# A ranked series of minibinder variants against HypC/HupF

The target was the bacterial hydrogenase assembly chaperone HypC/HupF: MCVGVPMQVISIEGDQALTEVDGVKREASLMLLDQEVKVGDFVIIHAGFAISKLDEEDAKATLELMREVFEPELMG

The starting design was an 81-residue minibinder: SVRITRRVLRLVLLRIRDRIRENLPGFAQYADRIFDRFEHGSLKEVVEAAEEGVRQARGRDERAFRLFRFLLRVIRRARAQ

The predicted pose of the binder on its target:
């Protein structure tokens, strides 16, 4: 239900990405994005789809703030 | 030193609003107001909405109080940079 936290793409096969943050792995389809995604990019996942791409600086800032207010396992 | 862009602030506000709506529904209206003012108003109005959230949560629910206080802190940092 909730929009996910930024997750880093660690591998891509076709339009499927494997993503990770803080040791938590999640698969996502890239088919809804109109931008090319590469390994190392950050995405926001909702309902199994990457719905936006985030640059590294914004992703890291977002994660830092969310870690300040939530426990890592509760960020999801 | 975290640089808080509008995109970063939006994601943080969304996440906390969603958490309040799900776990603290009695405070959802204040979280909704904060996000509405962020989308359609000014950062000054967002600060005022967050201050109201803090006032309404104080003494009623410690979790809500801490979440609104955190939002207020983040919004103020974004406004000051």
């Amino acid at each position: 239900m909730c929009v996910g936290v930024p997750m880093q793409v660690i591998s891509i096969e076709g339009d499927q990405a494997l993503t990770e943050v803080d040791g938590v792995k999640r698969e996502a389809s890239l088919m809804l994005l109109d931008q090319e995604v590469k390994v190392g990019d950050f995405v926001i996942i909702h309902a199994g789809f990457a719905i936006s791409k985030l640059d590294e600086e914004d992703a890291k800032a977002t994660l830092e703030l969310m870690r300040e207010v939530f426990e890592p396992e509760l960020m999801g | 030193s975290v640089r808080i862009t509008r995109r970063v602030l939006r994601l943080v506000l969304l996440r906390i609003r969603d958490r309040i709506r799900e776990n603290l529904p009695g405070f959802a209206q204040y979280a909704d107001r904060i996000f509405d003012r962020f989308e359609h108003g000014s950062l000054k109005e967002v600060v005022e909405a967050a201050e109201e959230g803090v006032r309404q949560a104080r003494g009623r629910d410690e979790r809500a109080f801490r979440l609104f206080r955190f939002l207020l802190r983040v919004i103020r940092r974004a406004r000051a940079q």

The site combined the target's helical face from Asp58 to Val69, strand residues Ile44, Lys53 and Leu54, its N-terminal loop, and the stretch from Phe70 to Leu74. The binder covered it with its opening loop, helix 1 and helix 4. All structures and binding outcomes here came from computation, and none was measured.

Each round made one swap in the baseline, the best design up to that point.

## Round 1: Leu11→Asn

Leu11, in binder helix 1, sat against target Ile44, Leu54 and Thr62. The predicted verdict on Leu11→Asn was a large setback. The variant could not be placed reliably on the target, probably because a polar amide suited this largely hydrophobic patch poorly.

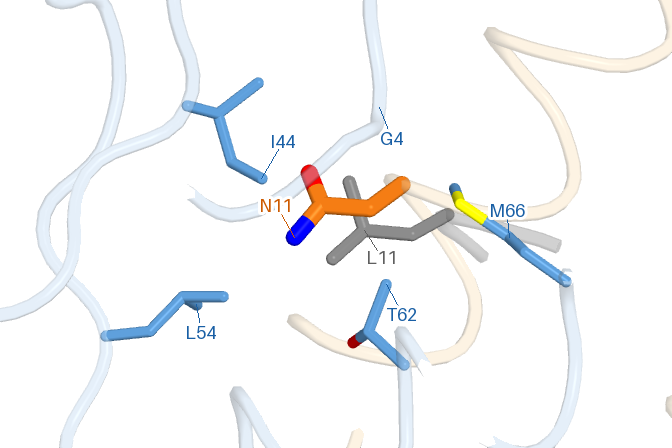
Leu11→Asn, with the old side chain gray, the new one orange, and target residues including Ile44, Leu54 and Thr62 blue. In every panel, a dashed line is a polar contact in that particular model; a bond that most other predictions lack is treated as absent in the text.

## Round 2: Val8→Asn

One turn earlier, binder Val8 touched target Asp58 and Ala61. With Val8→Asn, predicted affinity fell sharply. No dependable bound arrangement emerged, so I could only infer that this position preferred a compact nonpolar group.

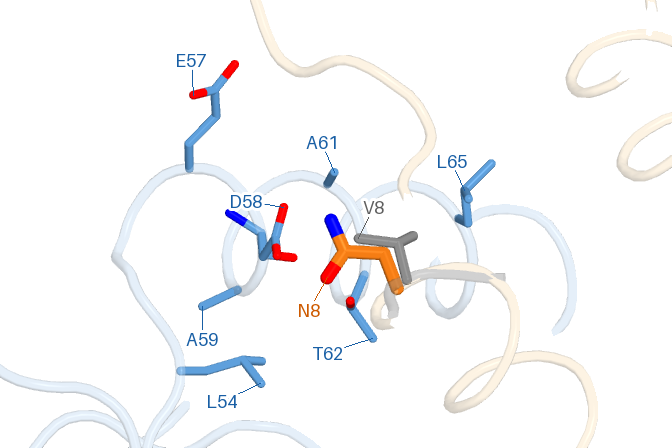
Val8→Asn, with the variant laid onto the earlier design's pose, near target Asp58, Ala61 and Thr62.

## Round 3: Phe70→Asn

The binder's Phe70, in helix 4, lay across target Leu65, Glu68 and Val69. Phe70→Asn was expected to strengthen the complex greatly, and it became the baseline.

Asn70 stayed against target Val69 and hydrogen-bonded to its backbone. Binder Val8, Ile16 and Asn23 gained contacts with target Thr62, Val69 and Leu74, respectively, while binder Thr5 lost its hydrogen bond to target Asp58. The smaller side chain may have let the binder settle closer while adding a polar anchor.

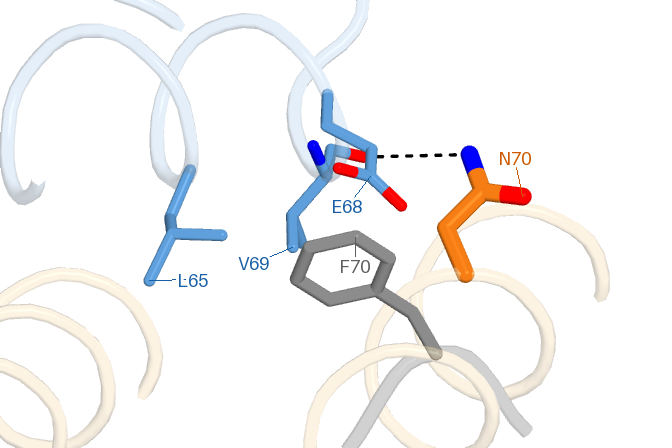
Binder Phe70→Asn beside target Leu65, Glu68 and Val69.

## Round 4: Ile4→Met

Ile4, in the binder's opening loop, leaned on target Leu65. Ile4→Met appeared inconsequential for predicted binding and was not kept. Methionine reached the same leucine, suggesting that either hydrophobic shape would serve.

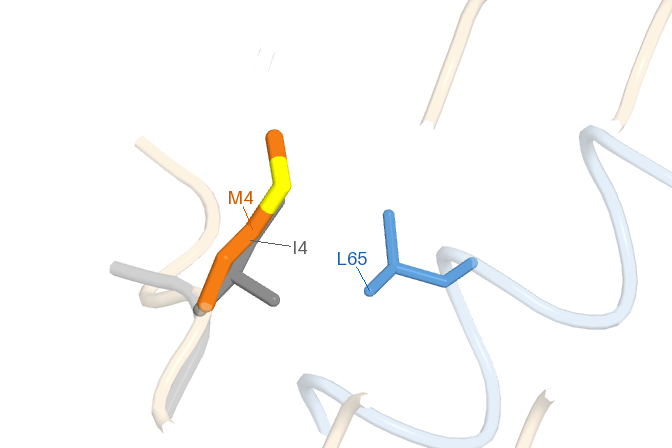
Ile4→Met next to target Leu65.

## Round 5: Val74→Trp

Val74, in binder helix 4, nestled among target Leu65, Glu68 and Val69. After Val74→Trp, the binder was predicted to bind far more loosely. Tryptophan retained only the Leu65 contact, so the indole was probably too bulky for the space valine had filled.

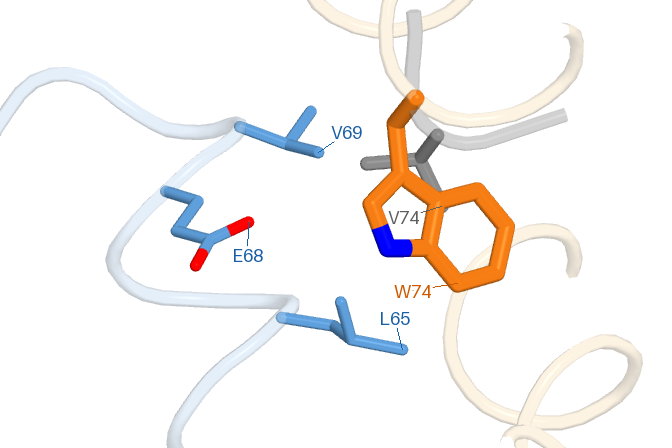
Val74→Trp with target Leu65, Glu68 and Val69.

## Round 6: Arg77→Asn

Further along helix 4, binder Arg77 formed a salt bridge with target Glu68. In the calculations, Arg77→Asn was predicted to weaken binding. Asparagine made no lasting target contact, and binder Val74 also lost touch with Glu68. A short, neutral side chain presumably lacked both the reach and the charge for that glutamate.

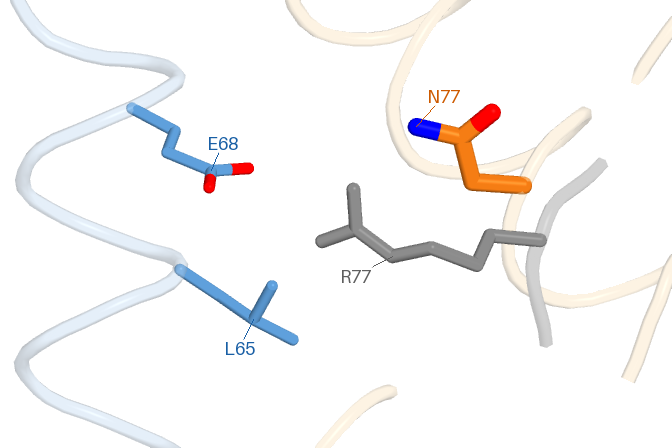
Arg77→Asn near target Leu65 and Glu68.

## Round 7: Arg15→Gln

Arg15, in binder helix 1, hydrogen-bonded to the backbone of target Val3 and rested against target Met66 and Phe70. In sum, Arg15→Gln was computed to be a neutral change, and arginine stayed.

Glutamine touched target Gly4 and Met66 and bonded to the Gly4 backbone, which may have replaced arginine's link. Other contacts shifted both ways: binder Arg69 gained a salt bridge to target Glu71, for example, while binder Val8 and Leu11 left target Thr62.

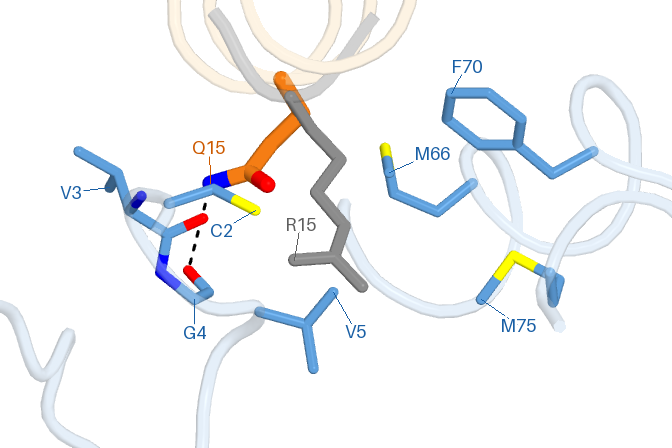
Arg15→Gln among target Val3, Gly4, Met66 and Phe70.

## Round 8: Asn70→Val

Binder Asn70 lay against target Val69 and hydrogen-bonded to its backbone. With Asn70→Val, modelled affinity dropped steeply. Valine still touched Val69 but could not make the bond, and binder Leu67 and Val74 both lost contacts. Since phenylalanine and valine each ranked far below asparagine, the hydrogen bond likely mattered beyond any benefit of smaller size.

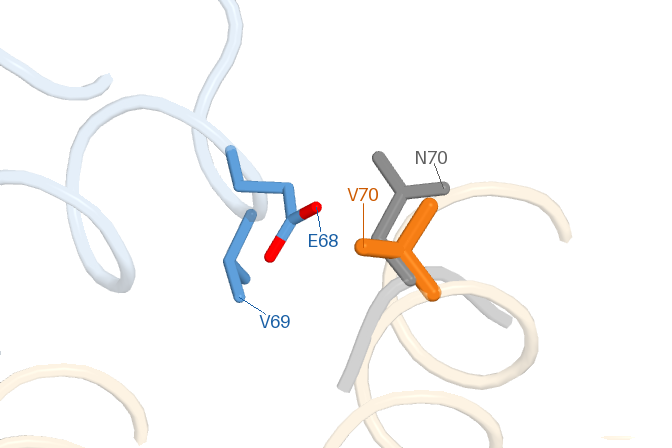
Asn70→Val beside target Glu68 and Val69.

## Round 9: Leu71→Tyr

Leu71, in binder helix 4, only grazed target Val69. Leu71→Tyr was expected to weaken the complex severely. Tyrosine found no stable partner on the target, while binder Leu67 lost target Val69 and binder Val74 lost target Leu65 and Glu68. The larger ring may have disturbed how helix 4 was seated.

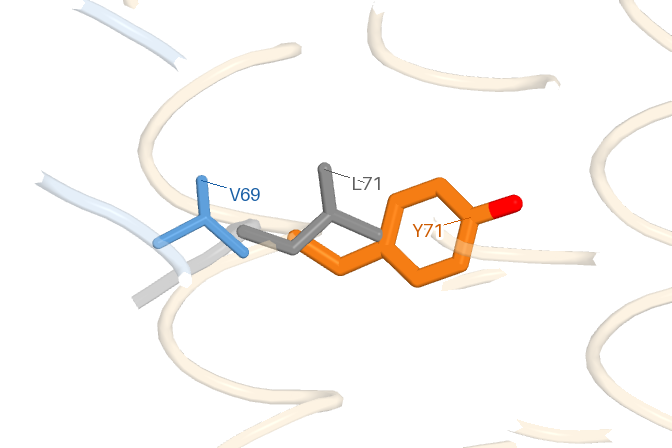
Leu71→Tyr near target Val69.

## Round 10: Val74→Arg

The baseline still had Val74 against target Leu65, Glu68 and Val69. Val74→Arg appeared detrimental to predicted binding. Arginine kept Leu65 and formed a salt bridge with Glu68, but gave up Val69. Like tryptophan, it probably fitted less snugly than valine, though its flexibility and charge may have softened the penalty.

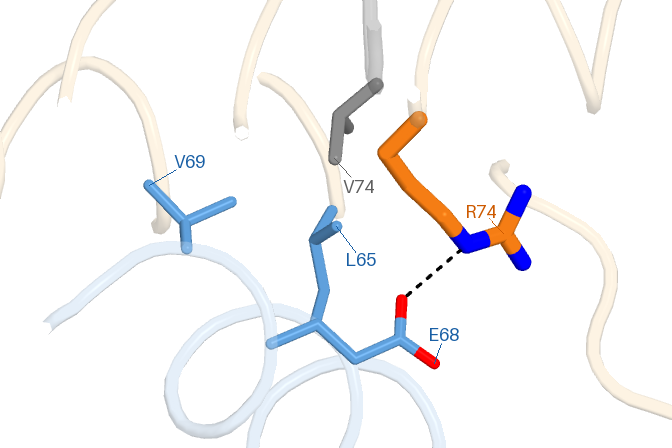
Val74→Arg with target Leu65, Glu68 and Val69.

## Round 11: Asp18→Phe

Asp18, in binder helix 1, touched target Cys2 and hydrogen-bonded to the backbone of target Val3. The predicted result of Asp18→Phe was an improvement, and it joined Asn70 in the baseline.

The ring lay against target Met1 and Val3. Binder Arg15 now bonded to the Met1 backbone, while binder Asn23 lost target Leu74. Covering the nonpolar side chains of the target's N-terminus plausibly outweighed the loss of aspartate's hydrogen bond.

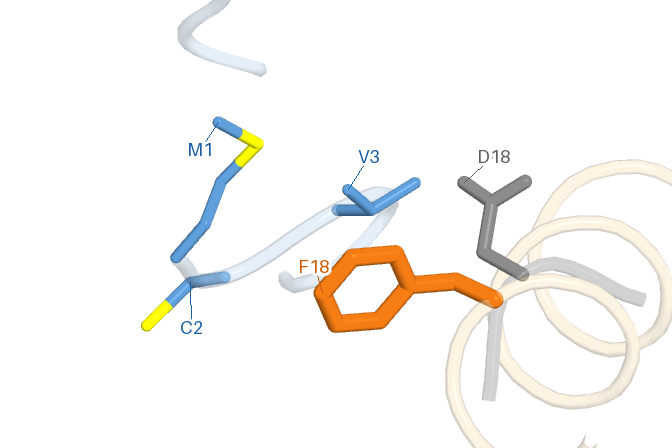
Asp18→Phe beside target Met1, Cys2 and Val3.

## Round 12: Arg15→Phe

Besides bonding to the target's Met1 backbone, binder Arg15 now contacted target Val5, Met66 and Phe70. The calculations predicted that Arg15→Phe would weaken binding greatly. The ring touched target Val3, Gly4, Val5, Met66 and Phe70 but made no hydrogen bond. Broad nonpolar contact apparently could not replace that polar link.

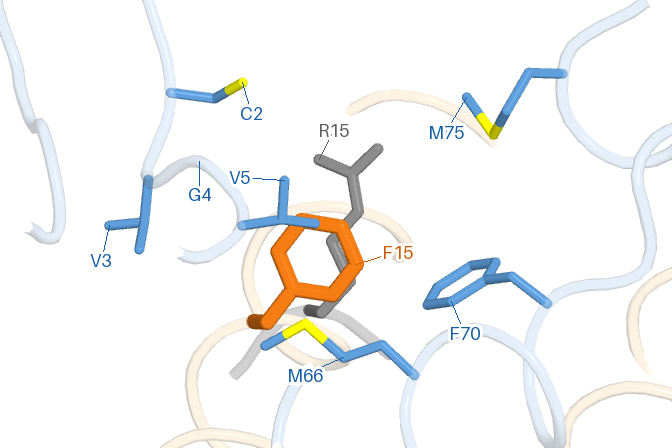
Arg15→Phe among target Val3, Gly4, Val5, Met66 and Phe70.

## Round 13: Arg15→Ile

The same binder arginine bridged the target's N-terminal loop and its Met66 and Phe70. Arg15→Ile came out as a major predicted setback. Isoleucine met target Gly4, Ile44 and Met66 without a backbone bond. Binder Phe18 reached target His46 and Ile51, and binder Arg7 traded target Lys53 and Leu54 for Asp58, suggesting that the binder had shifted once the anchor was gone.

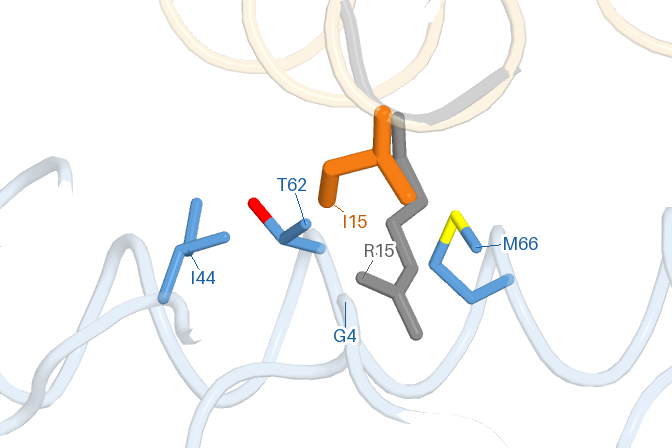
Arg15→Ile, with the old binder laid onto the new pose, near target Gly4, Ile44, Thr62 and Met66.

## Round 14: Arg7→Asp

Arg7, early in binder helix 1, hydrogen-bonded to the backbone of target Lys53 and ran alongside target Leu54. With Arg7→Asp, computed affinity fell a long way. Aspartate held no consistent target contact. It was probably too short, could not donate the hydrogen bond, and may have been repelled by target Asp58.

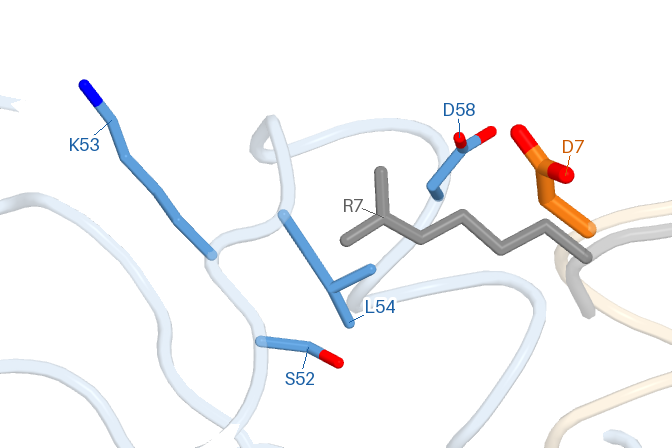
Arg7→Asp near target Ser52, Lys53, Leu54 and Asp58.

## Round 15: Thr5→Asn

Thr5, in the binder's opening loop, made only glancing contact with target Asp58. Thr5→Asn was expected to weaken the complex. Asparagine hydrogen-bonded to Asp58, and binder Arg7 also paired with that aspartate, leaving target Lys53 and Leu54. The new bonds may not have repaid the lost hold on the strand.

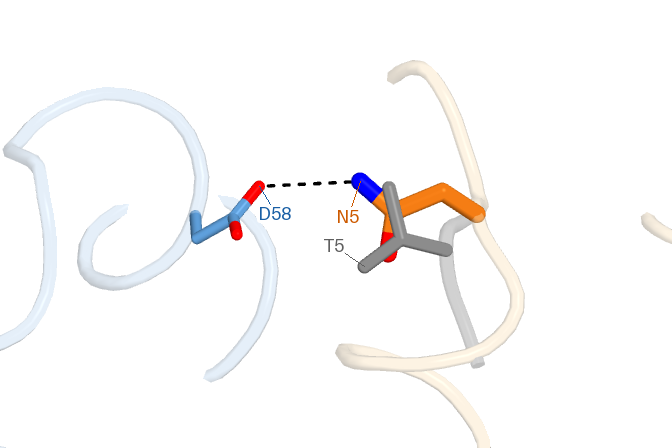
Thr5→Asn next to target Asp58.

## Round 16: Val8→Ser

In this baseline, binder Val8 fitted against target Asp58, Ala61 and Thr62. Val8→Ser appeared harmful to modelled binding. Serine kept Ala61 and Thr62 but lost Asp58, and new hydrogen bonds from binder Thr5, Arg7 and Arg15 did not compensate. As with asparagine, losing valine's nonpolar surface was the likely cost, though the smaller serine was better tolerated.

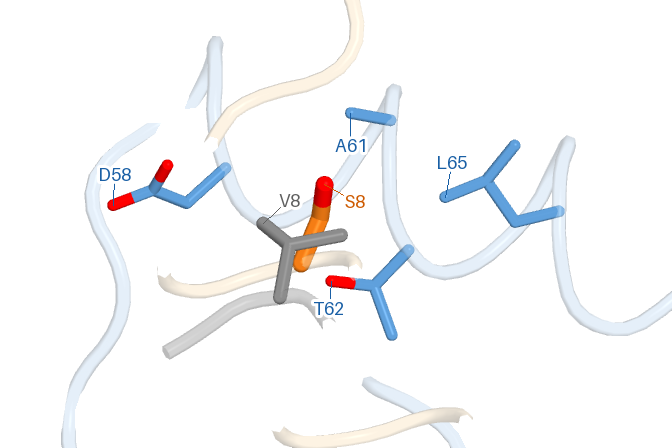
Val8→Ser with target Asp58, Ala61, Thr62 and Leu65.

## Round 17: Arg15→Ala

Binder Arg15 still linked the target's Met1 backbone with its Val5, Met66 and Phe70. After Arg15→Ala, the predicted hold on the target was much looser. Alanine reached only Met66. Of the replacements here, only glutamine had kept a backbone hydrogen bond and held its rank, which pointed to that bond as the important feature.

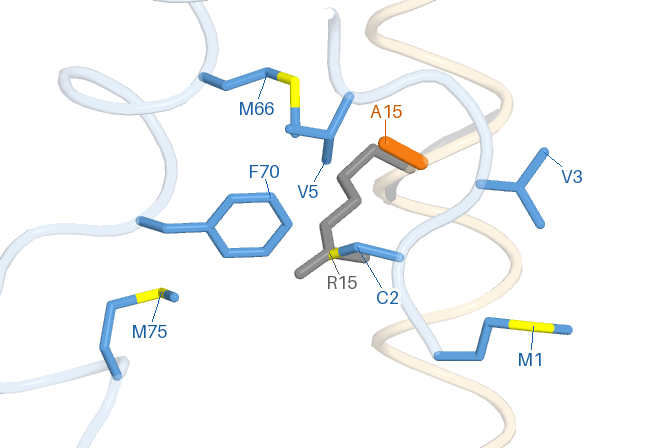
Arg15→Ala among target Met1, Val5, Met66 and Phe70.

## Round 18: Leu11→Phe

Binder Leu11 filled the space between target Gly4, Ile44, Leu54 and Thr62. In the calculations, Leu11→Phe was predicted to weaken binding substantially. The ring kept Ile44 and Leu54 and added target Ser52, but lost Gly4 and Thr62. Together with the asparagine result, this suggested that the pocket needed leucine's shape as well as its hydrophobicity.

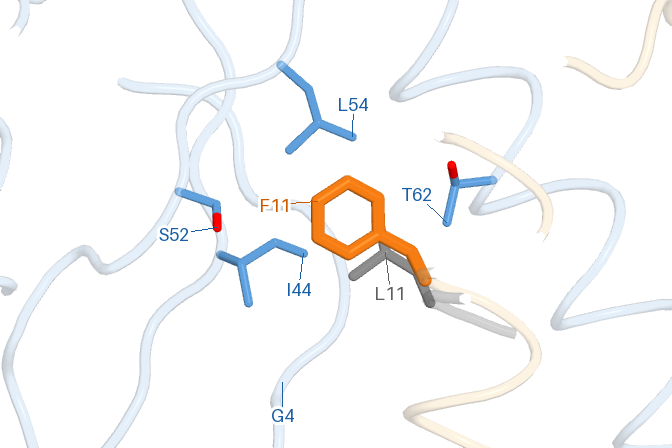
Leu11→Phe with target Gly4, Ile44, Ser52, Leu54 and Thr62.

## The best design

The top-ranked design was the baseline from round 11, carrying Phe70→Asn and Asp18→Phe. Its interface was modelled with confidence, and its predicted binding was far better than that of the start.

Its sequence was: SVRITRRVLRLVLLRIRFRIRENLPGFAQYADRIFDRFEHGSLKEVVEAAEEGVRQARGRDERAFRLFRNLLRVIRRARAQ

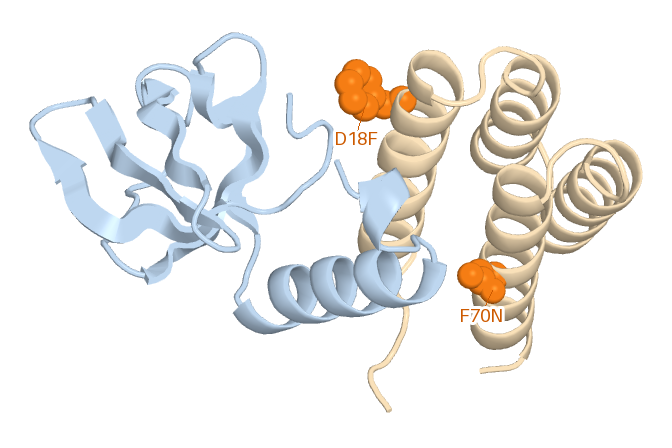
The whole final complex, with the target pale blue, the binder pale orange, and the changed side chains, Phe18 and Asn70, as orange spheres.

## What this target wants from a binder

On binder helix 1, the predictions favored a closely fitted nonpolar center: Val8 against the target helix, and Leu11 against target Ile44 and Leu54. On either side, they favored long hydrogen-bond donors reaching the target backbone, with Arg7 at the strand and Arg15 at the N-terminal loop. Glutamine also served at position 15, though it was tested only before Phe18 was introduced. At binder position 18, phenylalanine suited target Met1 and Val3 better than aspartate did, while position 4 accepted isoleucine or methionine.

On binder helix 4, they favored Asn70 bonded to the backbone of target Val69, a compact Val74, and a positively charged Arg77 opposite target Glu68.

The binder changes to avoid, by these predictions, were polar side chains at 8 or 11, aromatic bulk at 11, 71 or 74, nonpolar side chains at 15 or 70, and an acid at 7. Added polar bonds, as from Asn5 or Arg74, were also disfavored when they came at the expense of existing contacts.